# Mutating a minibinder against Gilvibacter sigma-70

The target is RNA polymerase subunit sigma-70 from Gilvibacter, possibly a single domain of it.

Target sequence: MSNSADFTKLIKQHEGILYKLSNAYADRSEERQDLYQEMVYQLWKSFDSFKGNSSWSTWMYRVALNTAIKYLKLQKRKPDDQQLIPELHRIIEEQDALMDERTQYLYAQIRQLGEVNRAIVLLYLDGKSYEEIGQITGYSPSNIGTRLNRIKAQMRANKPQH

Starting binder: SKEEKEQEEELKAIILLIIIIARQALKRSKGADKEEKKEAAKELKKLYKEAKASEPKKSILEKAKEILSEVISSLTGGKINL

All structures and changes in binding described here are a computational model's predictions, not measurements.

## The binder's first helix

The first candidate carries three binder mutations, L16→F, L17→Y and Q24→M. L16 has no steady partner, L17 lies against target F7, T8 and I11, and Q24 contacts target Q37, E38 and Y41, hydrogen-bonding to E38. The modelled interface is essentially unchanged in quality, so the starting binder remains the parent sequence. F16 reaches target I85, E87 and L88, and Y17 hydrogen-bonds to target E15. However, the binder shifts and loses both the bond at position 24 and the salt bridge from its R23 to target D34, so gains and losses may cancel.

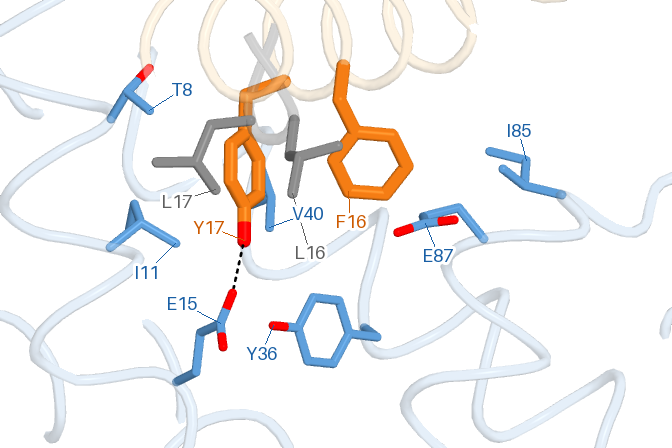
L17→Y and L16→F near target I11, E15, I85 and E87, with old side chains gray, new ones orange and target residues blue. The close-ups each come from a single predicted structure, whose polar contacts are dashed; the text follows the consensus of the predictions, so the two can differ.

Next, Q24→M is combined with A25→M and R28→Y. Both A25 and R28 touch target Y41, and R28 forms a salt bridge with target E38. The modelled interface improves, and this becomes the parent sequence. All three new side chains meet Y41, Y28 hydrogen-bonds to E38, and in the shifted pose binder K27 bridges to E38. Covering the Y41 ring while keeping partners for the acid probably helps, though no single mutation can be credited.

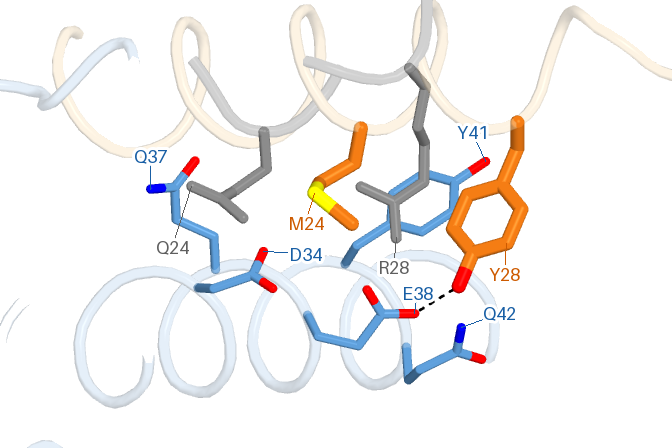
Q24→M and R28→Y beside target Q37, E38 and Y41.

## Around target Q37, V40 and Y41

I20→Y, E43→K and K46→R follow. I20 sits against target Q37 and V40, E43 grazes target W44, and K46 has no regular contact. This candidate is far less likely to bind, by the model, and cannot be placed reliably. Tyrosine may not fit at position 20, but there are no contacts to test that idea.

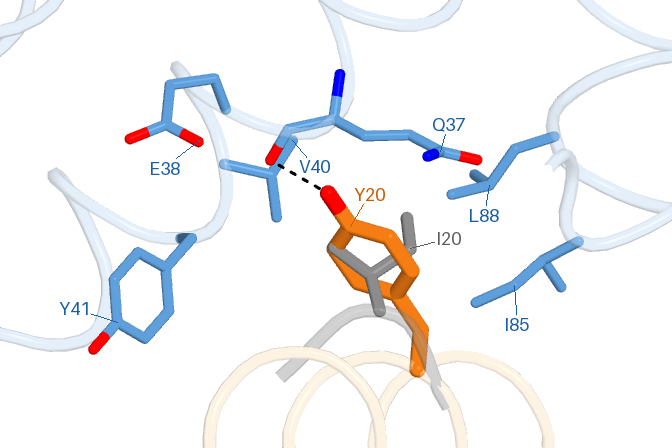
I20→Y with target Q37, V40 and Y41.

Another candidate makes I20→S, along with E9→Y and K46→I. Of these two other sites, only E9 touches the target, lightly at K12. The modelled interface deteriorates sharply, again without a dependable pose. Serine would give up nonpolar contact with V40, so position 20 may need both the size and the greasiness of isoleucine.

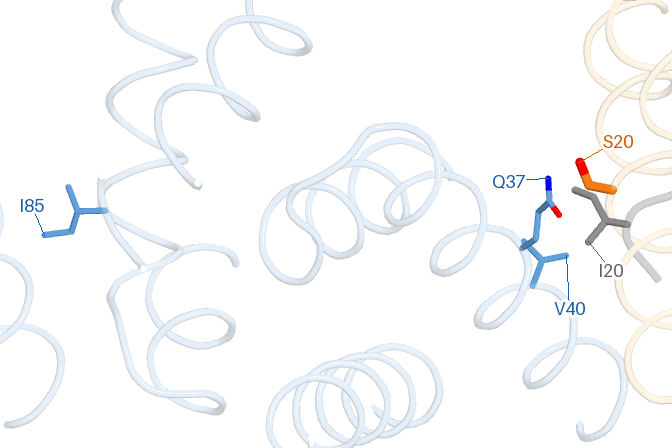
I20→S near target Q37 and V40.

R23→Y, Y28→I and E50→R each replace a hydrogen-bonding residue: R23 bonds to the backbone of target Q83, Y28 to target E38, and E50 to target S4. Predicted binding falls steeply. The replacements touch target I85, Y41 and S4 respectively, but those bonds are gone, as is the bridge from binder K27 to E38. Nonpolar contact alone seems a poor substitute.

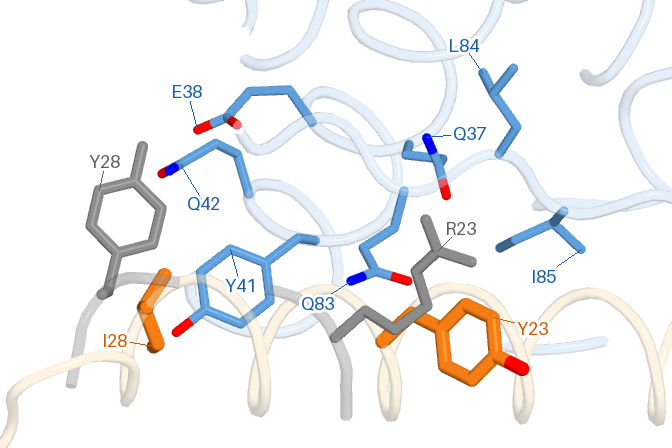
R23→Y and Y28→I with target E38, Y41, Q83 and I85.

With E9→F, A13→G and M25→Q, the changes fall on two residues near target K12 and one resting on target Y41. The model rates this candidate less likely to bind. F9 meets K12 and Q25 still meets Y41, but G13 only brushes target T8, and binder L17 loses target T8 and I11. Glycine may loosen this stretch of helix.

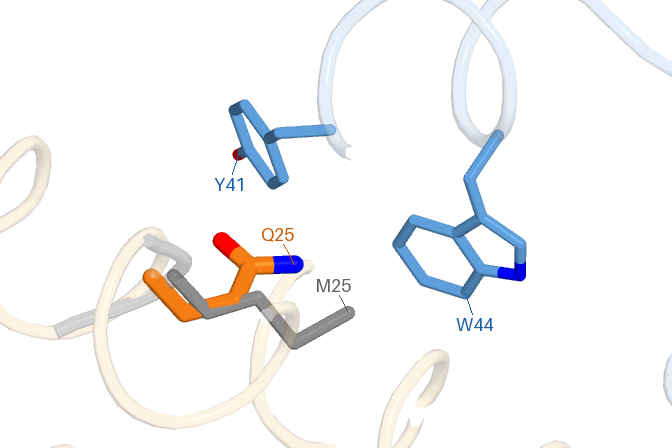
M25→Q beside target Y41 and W44.

I20→W revisits the contact with target Q37 and V40, joined by E43→D and L47→I, both at sites facing target W44. The modelled interface deteriorates severely, and no trustworthy arrangement emerges. Larger and smaller replacements for I20 have fared alike, suggesting a snug fit, although each came with other mutations.

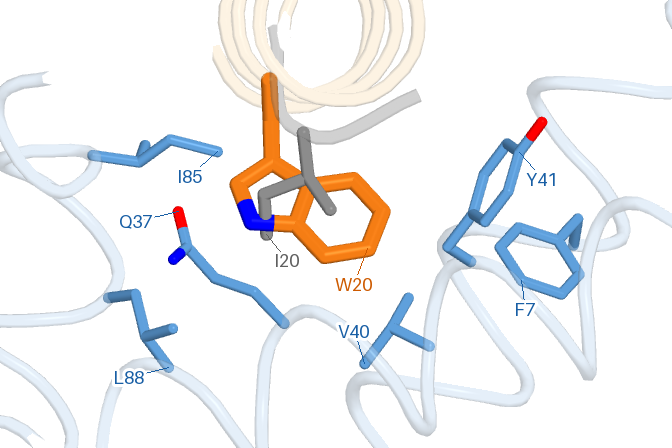
I20→W among target F7, Q37, V40 and Y41.

## Between target T8 and the loop around I85

E9→R, I14→V and R23→K alter residues that touch target K12, T8 and the Q83–I85 loop, respectively. Binding becomes less likely, by the model. R9 finds no steady partner and V14 keeps T8. K23 keeps I85 but loses the Q83 backbone bond, perhaps because lysine lacks arginine's reach. Binder M25 also leaves target Y41.

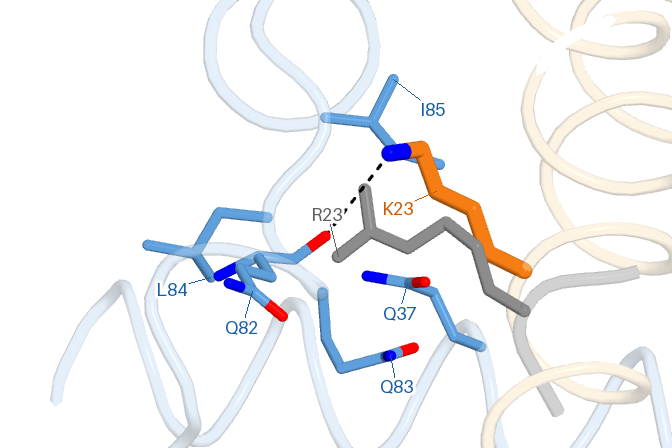
R23→K beside target Q83, L84 and I85.

The next set is I14→Q, L17→Q and Y28→F. I14 touches target T8, L17 nestles among target F7, T8, I11 and V40, and Y28 bonds to target E38. Predicted binding drops drastically, and the model settles on no clear pose. Glutamine probably suits the largely nonpolar patch poorly, and phenylalanine lacks the hydroxyl for E38.

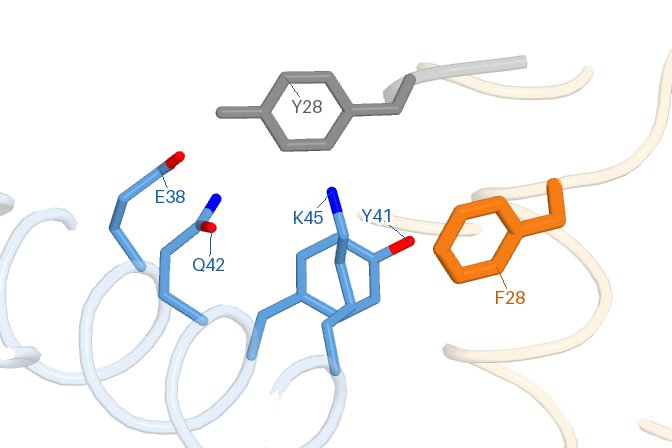
Y28→F, laid onto the parent sequence's pose, near target E38 and Y41.

E9→Y, next to target K12, is then paired with I19→F and R23→H, both against target I85. The modelled interface deteriorates markedly. Y9 meets K12 and H23 keeps the backbone bond to target Q83, so that bond alone is not enough. F19 only skims I85, and the binder shifts, its L47 losing target W44 and its E50 losing the bond to target S4. That displacement may be the real cost.

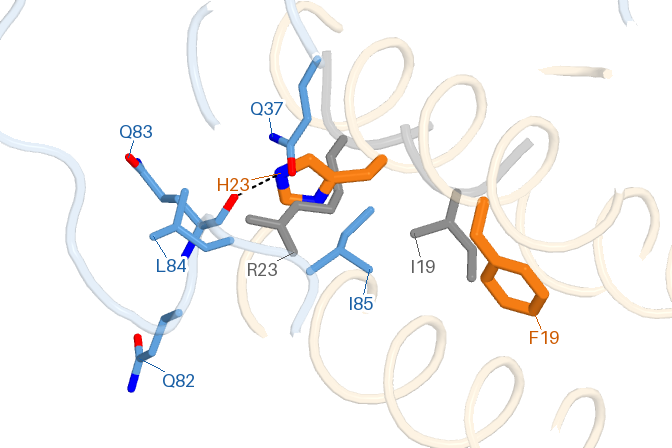
R23→H and I19→F with target Q83, L84 and I85.

## Target E38, W44 and E87

L16→H, Y28→E and E50→Q change the partners of target E87, E38 and Y41, and S4, respectively. By the model, the candidate is much less likely to bind. H16 stays on E87, and Q50 bonds to the backbone of target M1. E28 bonds to Y41 and bridges to target K45, but abandons E38. Placing an acid near E38 plausibly costs more than the bridge returns.

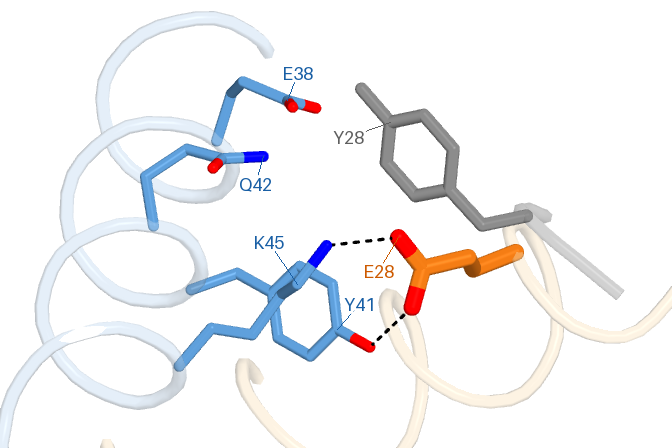
E38, Y41 and K45 of the target around Y28→E.

I21→F, M24→K and E50→H come next. I21 leans on target W44, M24 spans target Q37, E38 and Y41, and E50 bonds to target S4. A large deterioration of the modelled interface follows. F21 adds Y41 and K24 bridges to target D34 and E38, yet binder K27 loses its E38 bridge, H50 makes no bond to S4, and binder L17 loses target I11 and V40. The lysines may be competing for one acid.

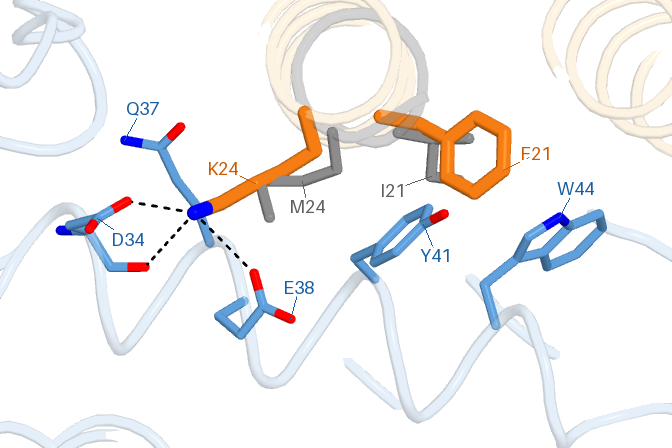
M24→K and I21→F with target D34, E38, Y41 and W44.

L16→I, I19→Y and M25→I act on residues touching target E87, I85 and Y41, in that order. Binding is predicted to be far less likely. Each site keeps its partner, while Y19 adds E87 and I25 adds target W44. Elsewhere, binder A13, L17 and L47 lose target K12, V40 and W44, respectively, so the local gains may come at the expense of the overall fit.

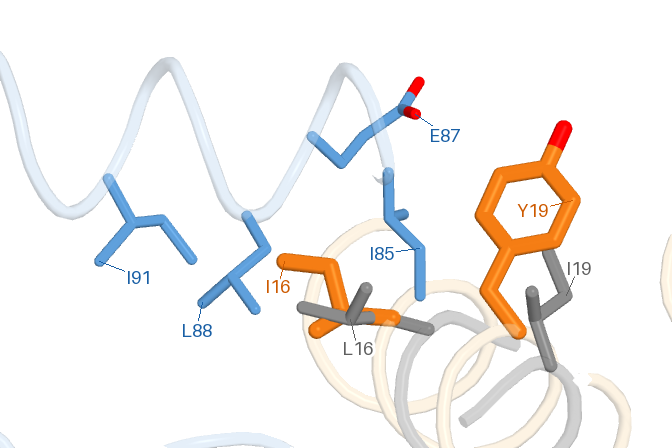
L16→I and I19→Y near target I85, E87 and L88.

A13→R, I21→A and R23→V replace the partners of target K12, W44 and the Q83–I85 loop. The modelled interface deteriorates greatly, leaving the binder's position uncertain. Any of them could be responsible: arginine brings like charge toward K12, alanine offers W44 little cover, and valine's side chain cannot bond to Q83.

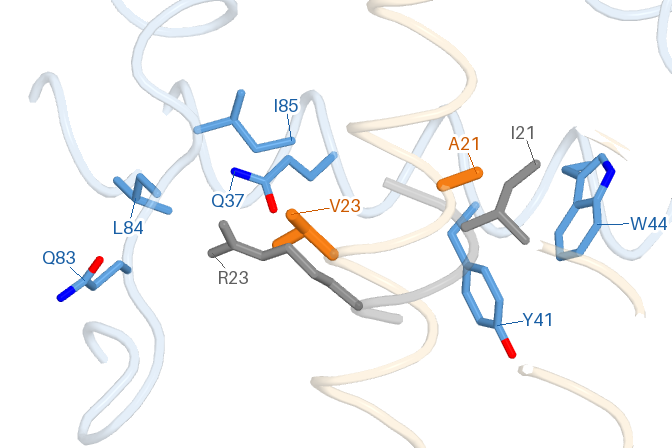
R23→V and I21→A with target W44, Q83 and I85.

## Target S4 to E15, and the Q37 face

I14→Y now accompanies L16→F and L17→Y. In the parent sequence, I14 touches target T8, L16 touches target E87, and L17 contacts target F7, T8, I11 and V40. The candidate is more likely to bind, by the model, and becomes the parent sequence. Y14 covers target S4, A5 and T8 and bonds to S4, while F16 extends to target L88 and I91. Y17 gives up F7 but bonds to target E15 and Y36. Rings with hydroxyls seem suited to nonpolar surfaces edged by polar groups. F16 and Y17 brought no net gain in the first candidate, so Y14 or the changed background may matter.

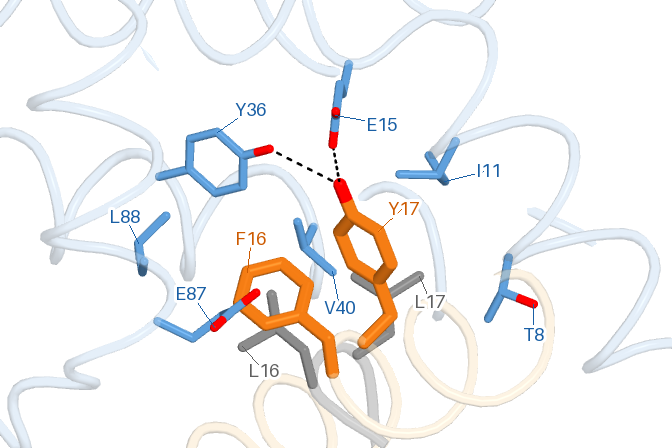
L17→Y and L16→F among target I11, E15, Y36, E87 and L88.

Y17→L is tried with M24→K and E50→Q. Y17 bonds to target E15 and Y36, M24 lies across target Q37, E38 and Y41, and E50 bonds to target S2 and S4. The modelled interface deteriorates badly. L17 regains target F7 but forfeits the tyrosine's bonds, and Q50 keeps only S4. K24 again bridges to target D34 and E38 while binder K27 loses E38, and binder Y14 loses its S4 bond. The new bridges apparently cannot offset these losses.

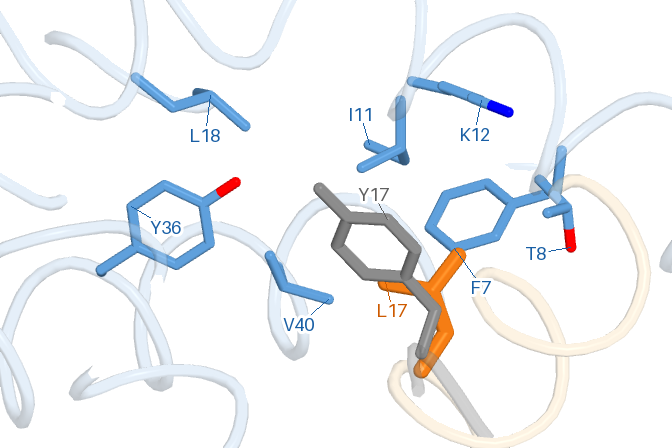
Y17→L with target F7, I11, Y36 and V40.

Y14→R, Y17→L and M24→Q change the residue over target S4, A5 and T8, the partner of target E15 and Y36, and the contact with target Q37, E38 and Y41. The model finds binding far less likely. R14 keeps the same partners and Q24 bonds to E38, but the binder shifts, losing its K27 bridge to E38 and its E50 bond to S4. The missing Y17 hydroxyl, shared with the previous candidate, is a reasonable suspect.

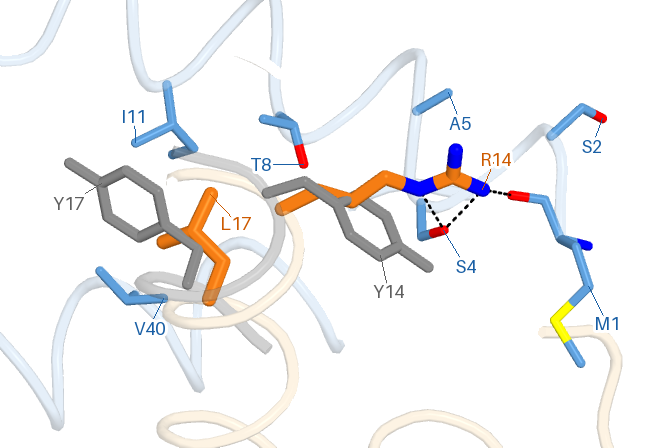
Y17→L and Y14→R near target S4, A5, T8 and I11.

Y14→N and M24→Y revisit those contacts with target S4–T8 and Q37–Y41, alongside I19→L at a site that only grazes target I85. Predicted binding declines sharply. N14 bonds to S4 and T8 but leaves A5, L19 meets I85, and Y24 bonds to target D34. Meanwhile binder Y17 loses its bond to target Y36, M25 leaves Y41, and E50 loses its S4 bond. With so many exchanges, the contacts do not clearly explain the drop.

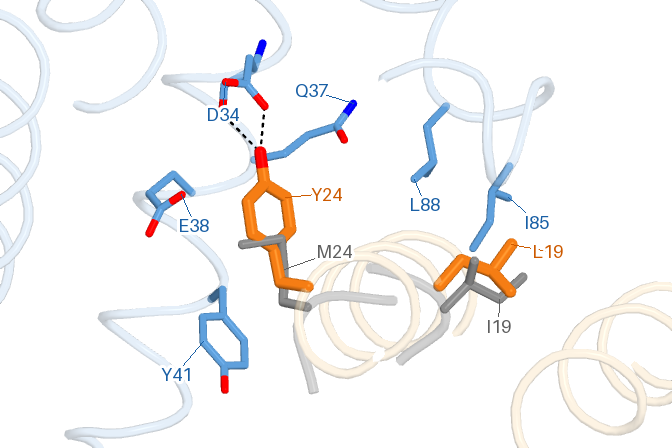
M24→Y and I19→L with target D34, E38, Y41 and I85.

## What this target wants from a binder

The best design carries I14→Y, L16→F, L17→Y, Q24→M, A25→M and R28→Y. Its interface is confidently predicted, and it is far more likely to bind than the starting binder, by the model.

Final binder: SKEEKEQEEELKAYIFYIIIIARMMLKYSKGADKEEKKEAAKELKKLYKEAKASEPKKSILEKAKEILSEVISSLTGGKINL

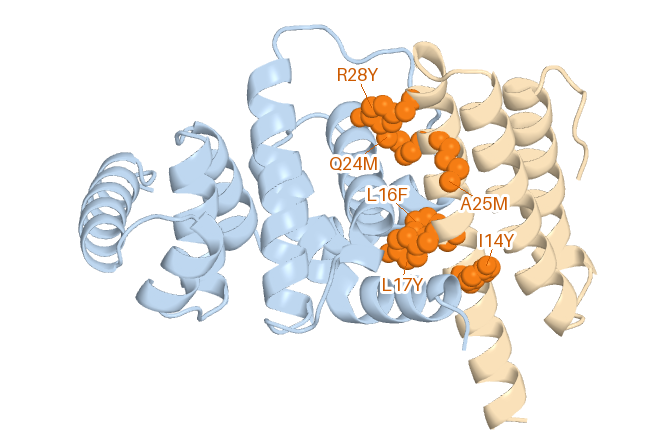
The final complex, with the target pale blue, the binder pale orange and side chains that differ from the start as orange spheres.

The predictions favor a first helix that combines broad nonpolar contact with well-placed hydroxyls, though the mutations came in groups and individual roles remain inferred. Tyrosine suits position 14, over target S4–T8, and position 17, where it covers target I11 and V40 and bonds to E15 and Y36. Phenylalanine at 16 reaches target L88 and I91. Isoleucines at 20 and 21 fit against target V40 and W44, while methionines at 24 and 25 and tyrosine at 28 cover target Y41.

Around this core, the model favors keeping binder K27 for target D34 and E38, Y28's hydroxyl for E38, and R23 beside the target's Q83–I85 loop. On the second helix, L47 supports the contact with target W44, and E50 bonds to target S2 and S4.

The predictions argue against resizing I20, shrinking I21, or placing glutamine at 17, lysine at 24 or an acid at 28. New salt bridges and hydrogen bonds repeatedly fail to improve the modelled interface when established contacts are lost along the way.